# Fitting a helical minibinder to a ubiquitin-conjugating enzyme

How can a small protein grip a surface where aromatic rings lie among charged side chains? Rings favor nonpolar company, while charges are costly to bury without a partner. That was the problem posed by our target, an N-terminal E2 ubiquitin-conjugating enzyme, at a site made largely of loops with a short stretch of helix. Every structure and binding effect described here was calculated, and none was measured.

The target sequence, possibly one domain of the protein: MAGLSPSERRLQKELMSLMKEPPPGVEVDFDLAEQNLLHWIINMEGAAGTLYEGERFQLQFKFSNKYPFDSPEVTFVGNNIPVHPHIYSNGHICLSILTDDWSPALSVQSVCLSIVSMLSSCKEKQRPPDNAFYVKTCNKNPKKTKWWYHDDSV

The starting binder, 94 residues long: MEEVRRRLERLKRALEEAREFGGEEFEFLERKHRNIKESAEDFEERLENYEGASEAAKERIRRIVEPRLLHRLERLARQLSRFRRRSEERRRRQ

In silico complex, binder last:
């Protein structure tokens, strides 16, 4: 209790909840998150019956000291970035709740469930049609990117 | 991109007309308008600075991106219209 910011106290509660009742296919790296509550790695597995069945992905969550009033910075990282019409090859994710539709009522669990849903609804693996342009011109921090696209299905 | 600019201006005027109702939902809608406007400006800037792209390639990219911006604007227009209707009903019931 003593020494934790309000954001860190909120994230500690979210971390404990995710450890106790993780969504299917979602696993938080507890040791990393416990060492730095503002920086999480979350492992995600593609759901059975989807185009991503058996594939494993890593998400990086970075939080500011204003979380949950600021959205988390969320990207796919590692050697296996999913091929999806809303996921750029550099790991940036075009998902409205990460930008325009973020609300302090949302959580890390909400984001993970939205990403699982986005992957599970995919009918064809392909990169966004503007992938080369986006990757060449975008900011490394996806929160600084002014998104031209929001998927209403999310 | 001229259609995007026209819709941005139309929605700006509609937001000004709805300002009297105010509140957190209005401020949320006003923020969304600002975000779309900044997205359009950012896109134009990055496209103009895309070194090595032919004008034909830039036009193809515009054809990909412009509908995305128009879709966001259409969604905002519907949200604003619903906000105005709800706000006017509340005023009449008081």
């Amino acid at each position: 209790m003593a020494g934790l910011s309000p954001s860190e106290r909120r994230l500690q509660k979210e971390l404990m909840s995710l450890m106790k009742e993780p969504p299917p296919g979602v696993e938080v790296d507890f040791d990393l998150a416990e060492q730095n509550l503002l920086h999480w790695i979350i492992n995600m597995e593609g759901a059975a019956g989807t185009l991503y069945e058996g594939e494993r992905f890593q998400l990086q969550f970075k939080f500011s000291n204003k979380y949950p009033f600021d959205s988390p910075e969320v990207t796919f990282v590692g050697n296996n970035i999913p091929v999806h019409p809303h996921i750029y090859s550099n790991g940036h994710i075009c998902l409205s709740i990460l930008t325009d539709d973020w609300s302090p009522a949302l959580s890390v669990q909400s984001v993970c469930l939205s990403i699982v849903s986005m992957l599970s609804s995919c009918k064809e693996k392909q990169r966004p049609p503007d992938n080369a342009f986006y990757v060449k011109t975008c900011n490394k921090n996806p929160k600084k990117t002014k998104w031209w696209y929001h998927d209403d299905s999310v | 991109m001229e259609e995007v600019r026209r819709r941005l201006e139309r929605l700006k005027r509609a937001l000004e007309e709805a300002r009297e109702f105010g509140g957190e939902e209005f401020e949320f809608l006003e923020r969304k308008h600002r975000n779309i406007k900044e997205s359009a400006e950012d896109f134009e800037e990055r496209l103009e600075n895309y070194e090595g792209a032919s004008e034909a390639a830039k036009e193809r990219i515009r054809r990909i991106v412009e509908p995305r911006l128009l879709h966001r604007l259409e969604r905002l227009a519907r949200q604003l219209s619903r906000f105005r209707r709800r706000s006017e009903e509340r005023r009449r019931r008081q």

The binder faced the target with its second and third helices and the loop between them. Each variant was compared with the parent sequence, meaning the best design up to that point. Substitutions always refer to the binder, and the partners they contact belong to the target.

## 1. Y50V + A53F

The loop substitutions Y50V + A53F were predicted to be strongly beneficial, and this variant became the parent sequence. Val50 kept tyrosine's contacts with the target's Phe133 and Lys136 and added Thr137. Ala53 had lacked a lasting partner, whereas Phe53 lay against Ala132 and Phe133. The backbone of binder Glu51 also gained a hydrogen bond to Lys136. Better nonpolar coverage of the target helix probably outweighed contacts lost around Lys146, though the credit belongs to the pair.

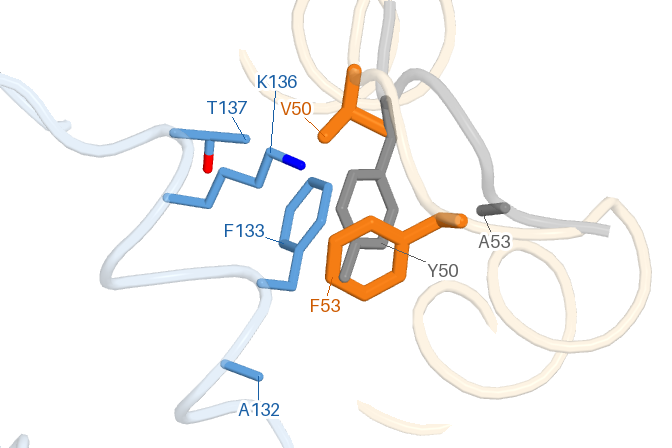
Y50V + A53F beside target Ala132, Phe133, Lys136 and Thr137, with old side chains in gray, new ones in orange and target residues in blue. Only one of the repeated predictions is pictured each time, with dashes for its possible hydrogen bonds; the description keeps to bonds found in a majority of the models.

## 2. R46L + F53V

With R46L + F53V, computed binding went down, and the parent sequence stayed. On helix 2, Leu46 touched Phe133, Thr137 and Trp147 but could not make arginine's hydrogen bond to the Thr137 backbone. Val53 merely grazed Lys136, and binder Phe43 and Val50 also lost Phe133. Valine may have been too small to replace the ring.

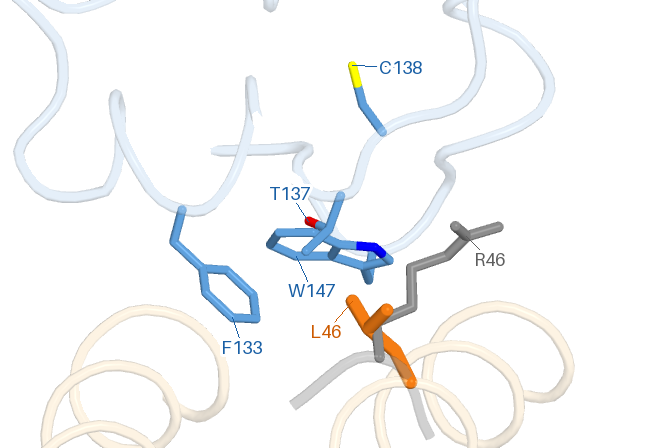
R46L near target Phe133, Thr137 and Trp147.

## 3. R68S + R72S

R68S + R72S, both on helix 3, made the modelled interaction much weaker and were discarded. Arg68 had formed a salt bridge with Asp130 and a hydrogen bond to Tyr88, while Arg72 had paired with Asp100 and rested against Tyr149. Ser68 found Trp148 instead, and Ser72 found no regular partner. Short, neutral side chains presumably could not serve these aspartates as well.

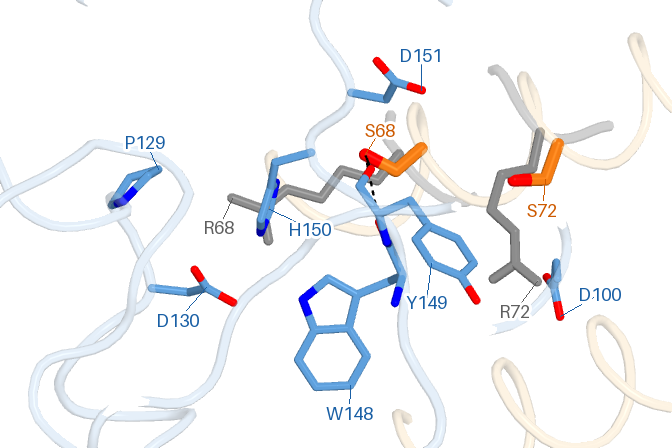
R68S + R72S with target Asp100, Asp130, Trp148 and Tyr149.

## 4. N35M + V65N

N35M + V65N was predicted to be helpful and was carried forward as the parent sequence. On helix 2, Asn35 had only brushed Asp100, whereas Met35 settled against Thr99. On helix 3, position 65 traded valine's contact with Trp147 for a hydrogen bond to Asp130. Either could have helped, since methionine suits threonine's methyl group and an amide can donate to a carboxylate.

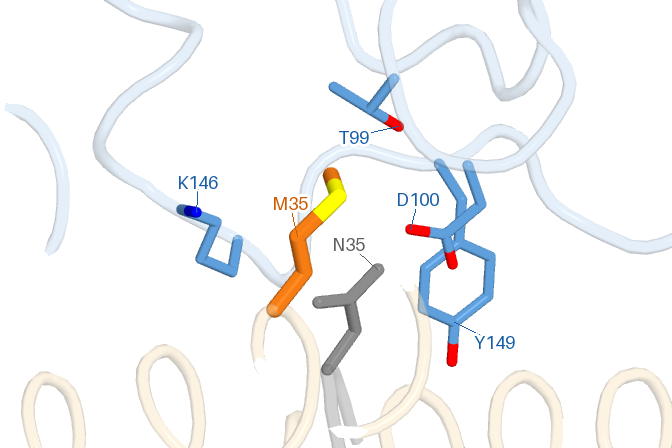
N35M near target Thr99 and Asp100.

## 5. F28W + E45F

Computed binding went up with F28W + E45F, so these helix 2 substitutions joined the parent sequence. Phe28 had scarcely reached Trp102, but the larger Trp28 met Phe69 and Pro104 of the target. Glu45 had been unengaged, while Phe45 lay against Asn141. The rings seemed to extend the interface at both ends, although their contributions were not separated.

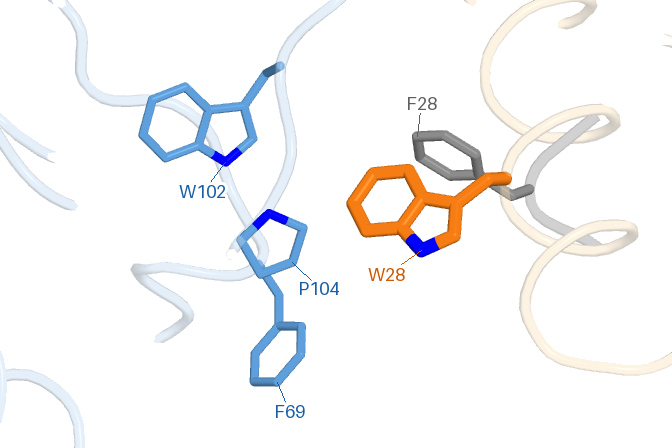
F28W with target Phe69, Trp102 and Pro104.

## 6. D42Q + Q79Y

D42Q + Q79Y was predicted to be highly deleterious and was dropped. Asp42, on helix 2, had hydrogen-bonded to Asn141 and nestled against Lys144 and Trp148. Gln42 touched only Trp147, while position 79 on helix 3 lost a faint contact with Asp101. The binder moved, pulling Trp28 and Met35 off their partners. A short acid may fit best beside that amide and lysine.

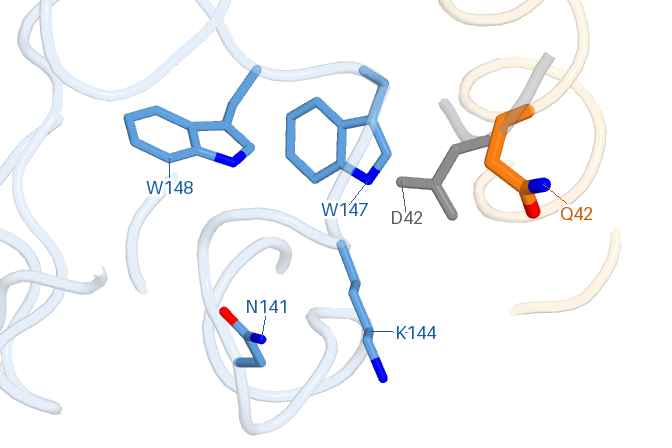
D42Q among target Asn141, Lys144, Trp147 and Trp148.

## 7. F45L + H71F

The modelled interaction got weaker with F45L + H71F, leaving the parent sequence in place. Leu45 hardly reached Asn141, against which phenylalanine had rested. On helix 3, Phe71 skimmed Asp151 and Ser153 just as histidine had. Binder Trp28 also lost its partners. The smaller side chain at 45 could be responsible, as could a nonpolar ring beside the target's acidic tail.

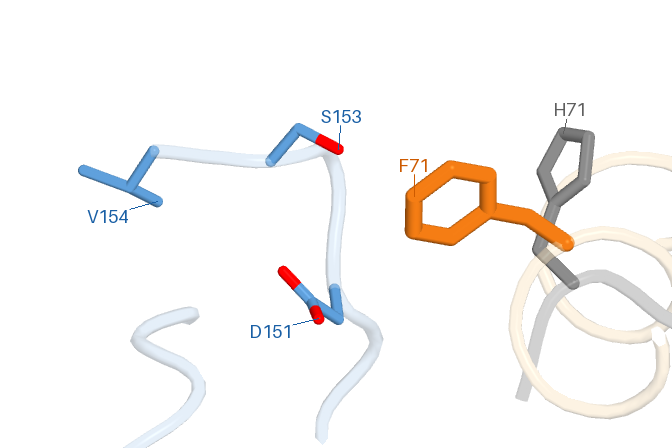
H71F beside target Asp151, Ser153 and Val154.

## 8. K32E + F43I

K32E + F43I, both on helix 2, was predicted to be harmful and was not kept. Lys32 had lain against Asp100, so glutamate brought two negative charges together. Ile43 retained little of phenylalanine's contact with Phe133, and binder Trp28 and Asn65 lost their interactions. Repulsion and poorer aromatic packing were both plausible causes.

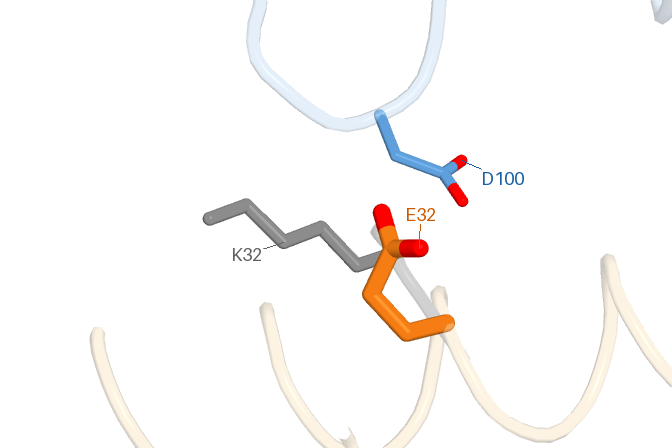
K32E next to target Asp100.

## 9. S39M + E44L

For S39M + E44L the prediction was neutral, and the parent sequence stood. On helix 2, position 39 exchanged Trp148 for Thr99 and Asp100, while position 44 stayed clear of the target. Binder Lys32 gained a salt bridge with Asp101, and Trp28 left Phe69 and Pro104 for a hydrogen bond to the Trp102 backbone. Gains and losses apparently cancelled.

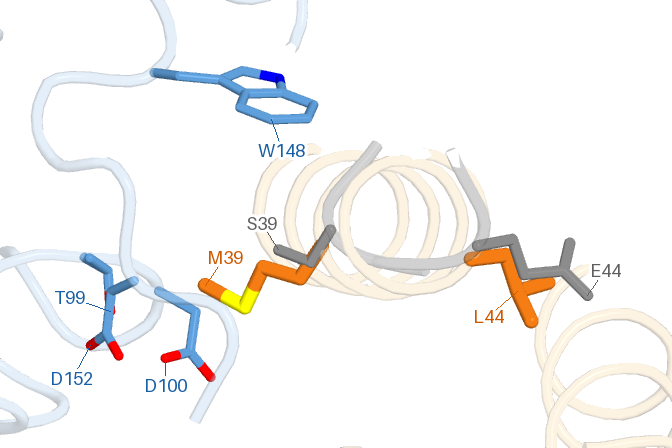
S39M + E44L with target Thr99, Asp100 and Trp148.

## 10. I36V + D42P

Computed binding fell sharply with I36V + D42P, which was rejected. Position 36 on helix 2 remained at the fringe of Asp100, but Pro42 kept none of aspartate's contacts. The binder shifted, and its Phe45 lost Asn141. Proline lacks a backbone amide hydrogen and tends to bend helices, so it may have disturbed helix 2 besides removing the acid.

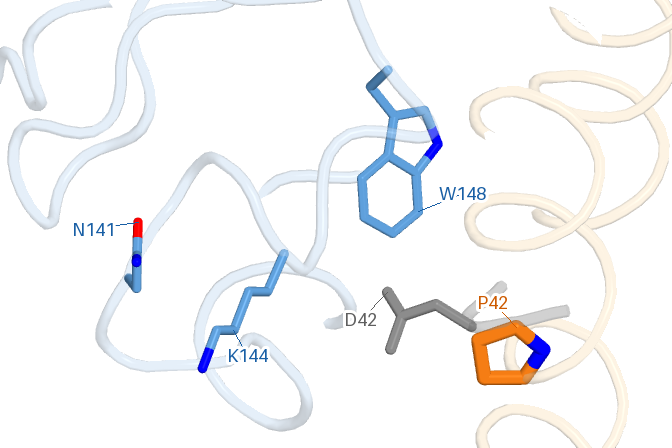
D42P near target Asn141, Lys144 and Trp148.

## 11. I64M + R72I

I64M + R72I was predicted to be very harmful, and the parent sequence was retained. On helix 3, Met64 touched Pro129 and Asp130 just as isoleucine had. Ile72, however, lost both the Asp100 salt bridge and Tyr149, and the binder repositioned, detaching Trp28 and Met35. As with the double serine variant, the missing arginine was a likely cause.

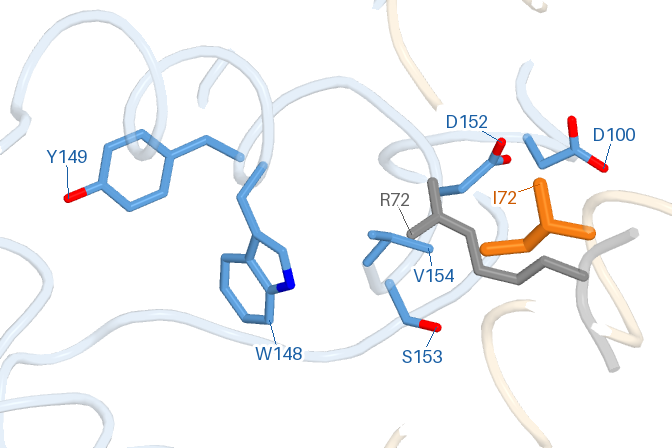
R72I with target Asp100, Trp148 and Tyr149.

## 12. H71Q + R72S

H71Q + R72S weakened the modelled interaction and was set aside. Gln71 stayed marginal, just reaching Asp151. This time Ser72 hydrogen-bonded to Asp100, yet the Tyr149 contact disappeared and the binder sat differently. A neutral hydroxyl seemed an incomplete replacement for a long, charged side chain.

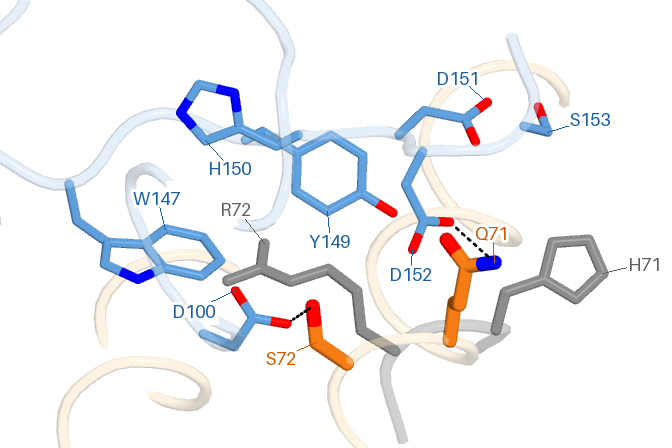
H71Q + R72S near target Asp100, Tyr149 and Asp151.

## 13. R68Q + R75K

R68Q + R75K was predicted to be harmless but no improvement, so the parent sequence remained. Lys75 preserved arginine's salt bridge from helix 3 to Asp101, and binder Lys32 gained one too. Gln68 gave up Tyr88, Asp130 and His150 for glancing contacts with Trp148 and Tyr149. The salt bridge at 68 thus looked dispensable here, perhaps offset by the new one.

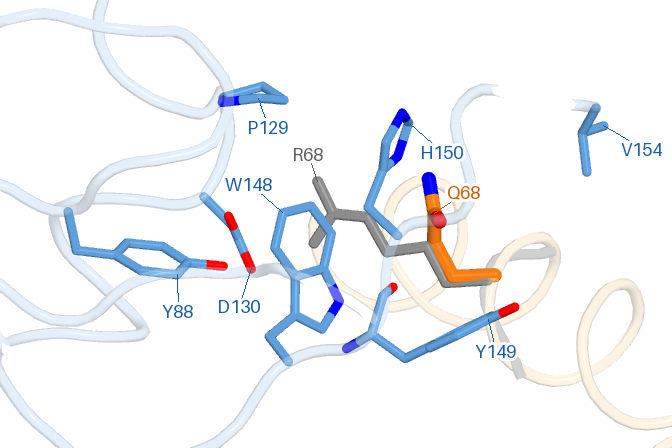
R68Q among target Tyr88, Asp130, Trp148, Tyr149 and His150.

## 14. E38R + F53W

Computed binding was essentially unchanged by E38R + F53W, which was not adopted. Position 38 on helix 2 remained peripheral despite its reversed charge. Trp53 covered Ala132 and Phe133 as phenylalanine had. Taken with the earlier valine variant, this suggested that the loop position suited an aromatic ring, with no evident reward for a larger one.

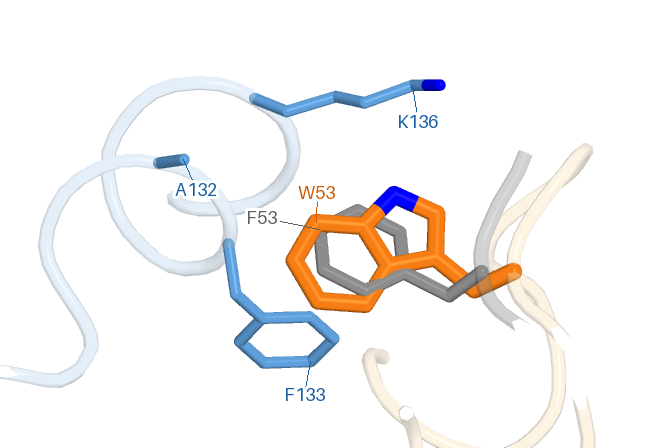
F53W against target Ala132, Phe133 and Lys136.

## 15. R46H + R68L

The pair R46H + R68L was predicted to be severely deleterious and went no further. His46 still touched Thr137 but lost the hydrogen bond to it and the contact with Phe133. Leu68 replaced arginine's polar network with a contact to Tyr149, and the binder was displaced. Since glutamine had been tolerated at 68, the cost might have come from losing polarity there, losing Arg46, or both.

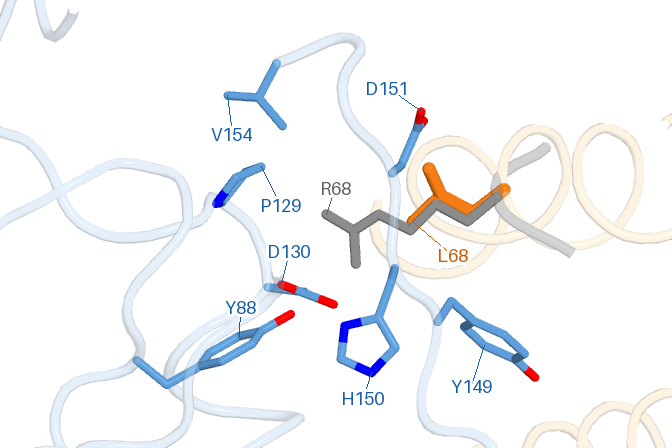
R68L with target Tyr88, Asp130, Tyr149 and His150.

## 16. I64H + H71L

With I64H + H71L the modelled interaction became weaker, and the parent sequence was kept. His64 retained Pro129 and Asp130, Leu71 drifted out of contact, and the distant binder residue Trp28 lost its partners. The local contacts explained little, although a polar ring may suit proline less well than isoleucine does.

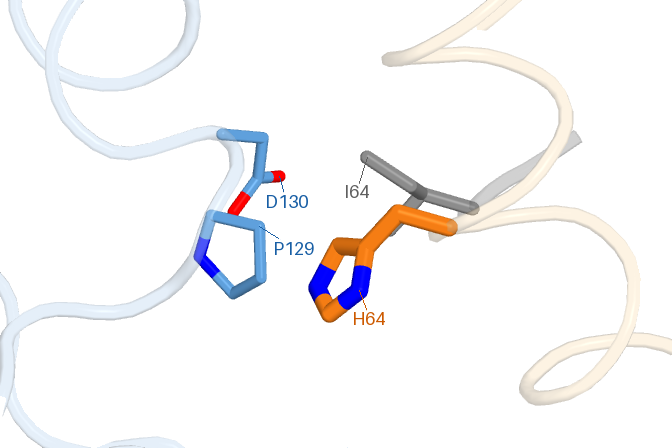
I64H beside target Pro129 and Asp130.

## 17. W28F + R72M

Computed binding declined with W28F + R72M, and neither substitution was retained. Restoring Phe28 removed the contacts with Phe69 and Pro104. Met72 touched Trp147 instead of Asp100 and Tyr149, and the binder changed position. Length without charge appeared insufficient at 72, though the smaller ring at 28 may have shared the cost.

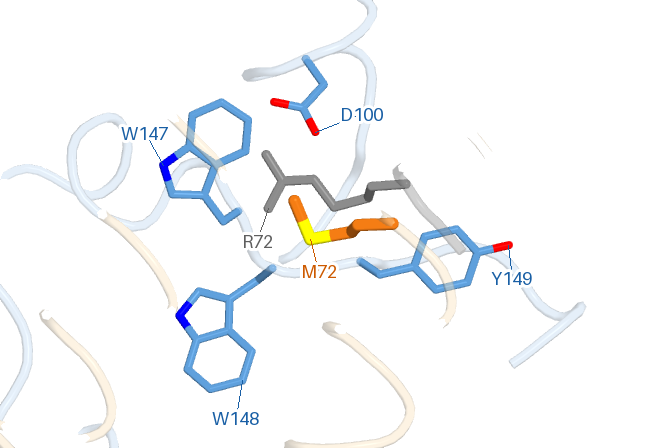
R72M near target Asp100, Trp147 and Tyr149.

## 18. P67K + R75S

P67K + R75S, both on helix 3, was predicted to be neutral and did not replace the parent sequence. Lys67 lost proline's slight contact with Val154, and Ser75 gave up the Asp101 salt bridge. Binder Ile64 and Asn65 left Asp130, while Phe45 gained Lys140. The bridge may have been worth little, or removing a helical proline may have compensated.

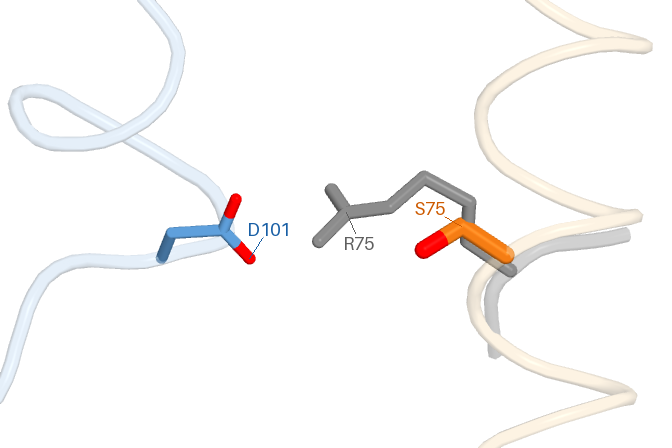
R75S near target Asp101.

## What this target wants from a binder

The best design overall was variant 5, carrying F28W + N35M + E45F + Y50V + A53F + V65N. Its computed binding was far stronger than that of the starting binder, and its interface was modelled with confidence.

The final sequence: MEEVRRRLERLKRALEEAREFGGEEFEWLERKHRMIKESAEDFEFRLENVEGFSEAAKERIRRINEPRLLHRLERLARQLSRFRRRSEERRRRQ

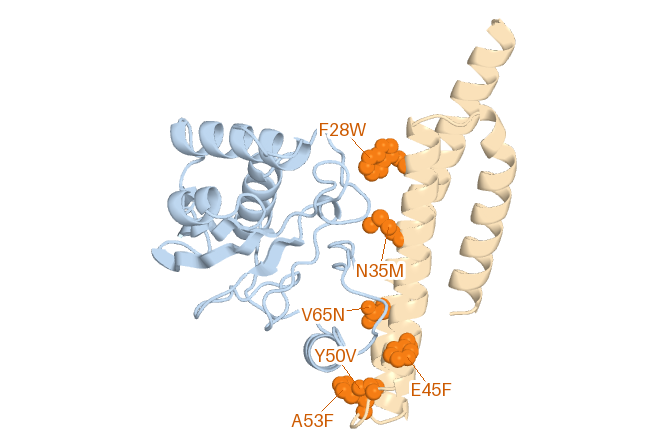
The whole final complex, with the target in pale blue, the binder in pale orange and side chains that differ from the start as orange spheres.

Because substitutions came in pairs, each position's role remains an inference. The predictions favored a nonpolar cluster around the target's Phe133, built from binder Phe43, Leu47, Val50, Ile61 and an aromatic ring at 53, with Ile64 against neighboring Pro129. They also favored Trp28, Met35 and Phe45 for extending the interface and Asn65 for bonding to Asp130, although the contacts of Trp28 and Asn65 were also lost in some neutral variants.

Among polar positions, the predictions favored Arg72 opposite Asp100, a short acid at 42 beside Asn141 and Lys144, and Arg46 bonding to Thr137. Every variant that replaced one of these fared worse. So did those replacing His71, though its faint contacts offered no clear reason. Position 68 accepted glutamine as well as arginine, while 38, 39, 44, 67 and 75 tolerated the changes tried.

The predictions argued against an acid at 32 facing Asp100, proline at 42, aliphatic replacements for the rings at 43, 45 and 53, and above all an uncharged side chain at 72.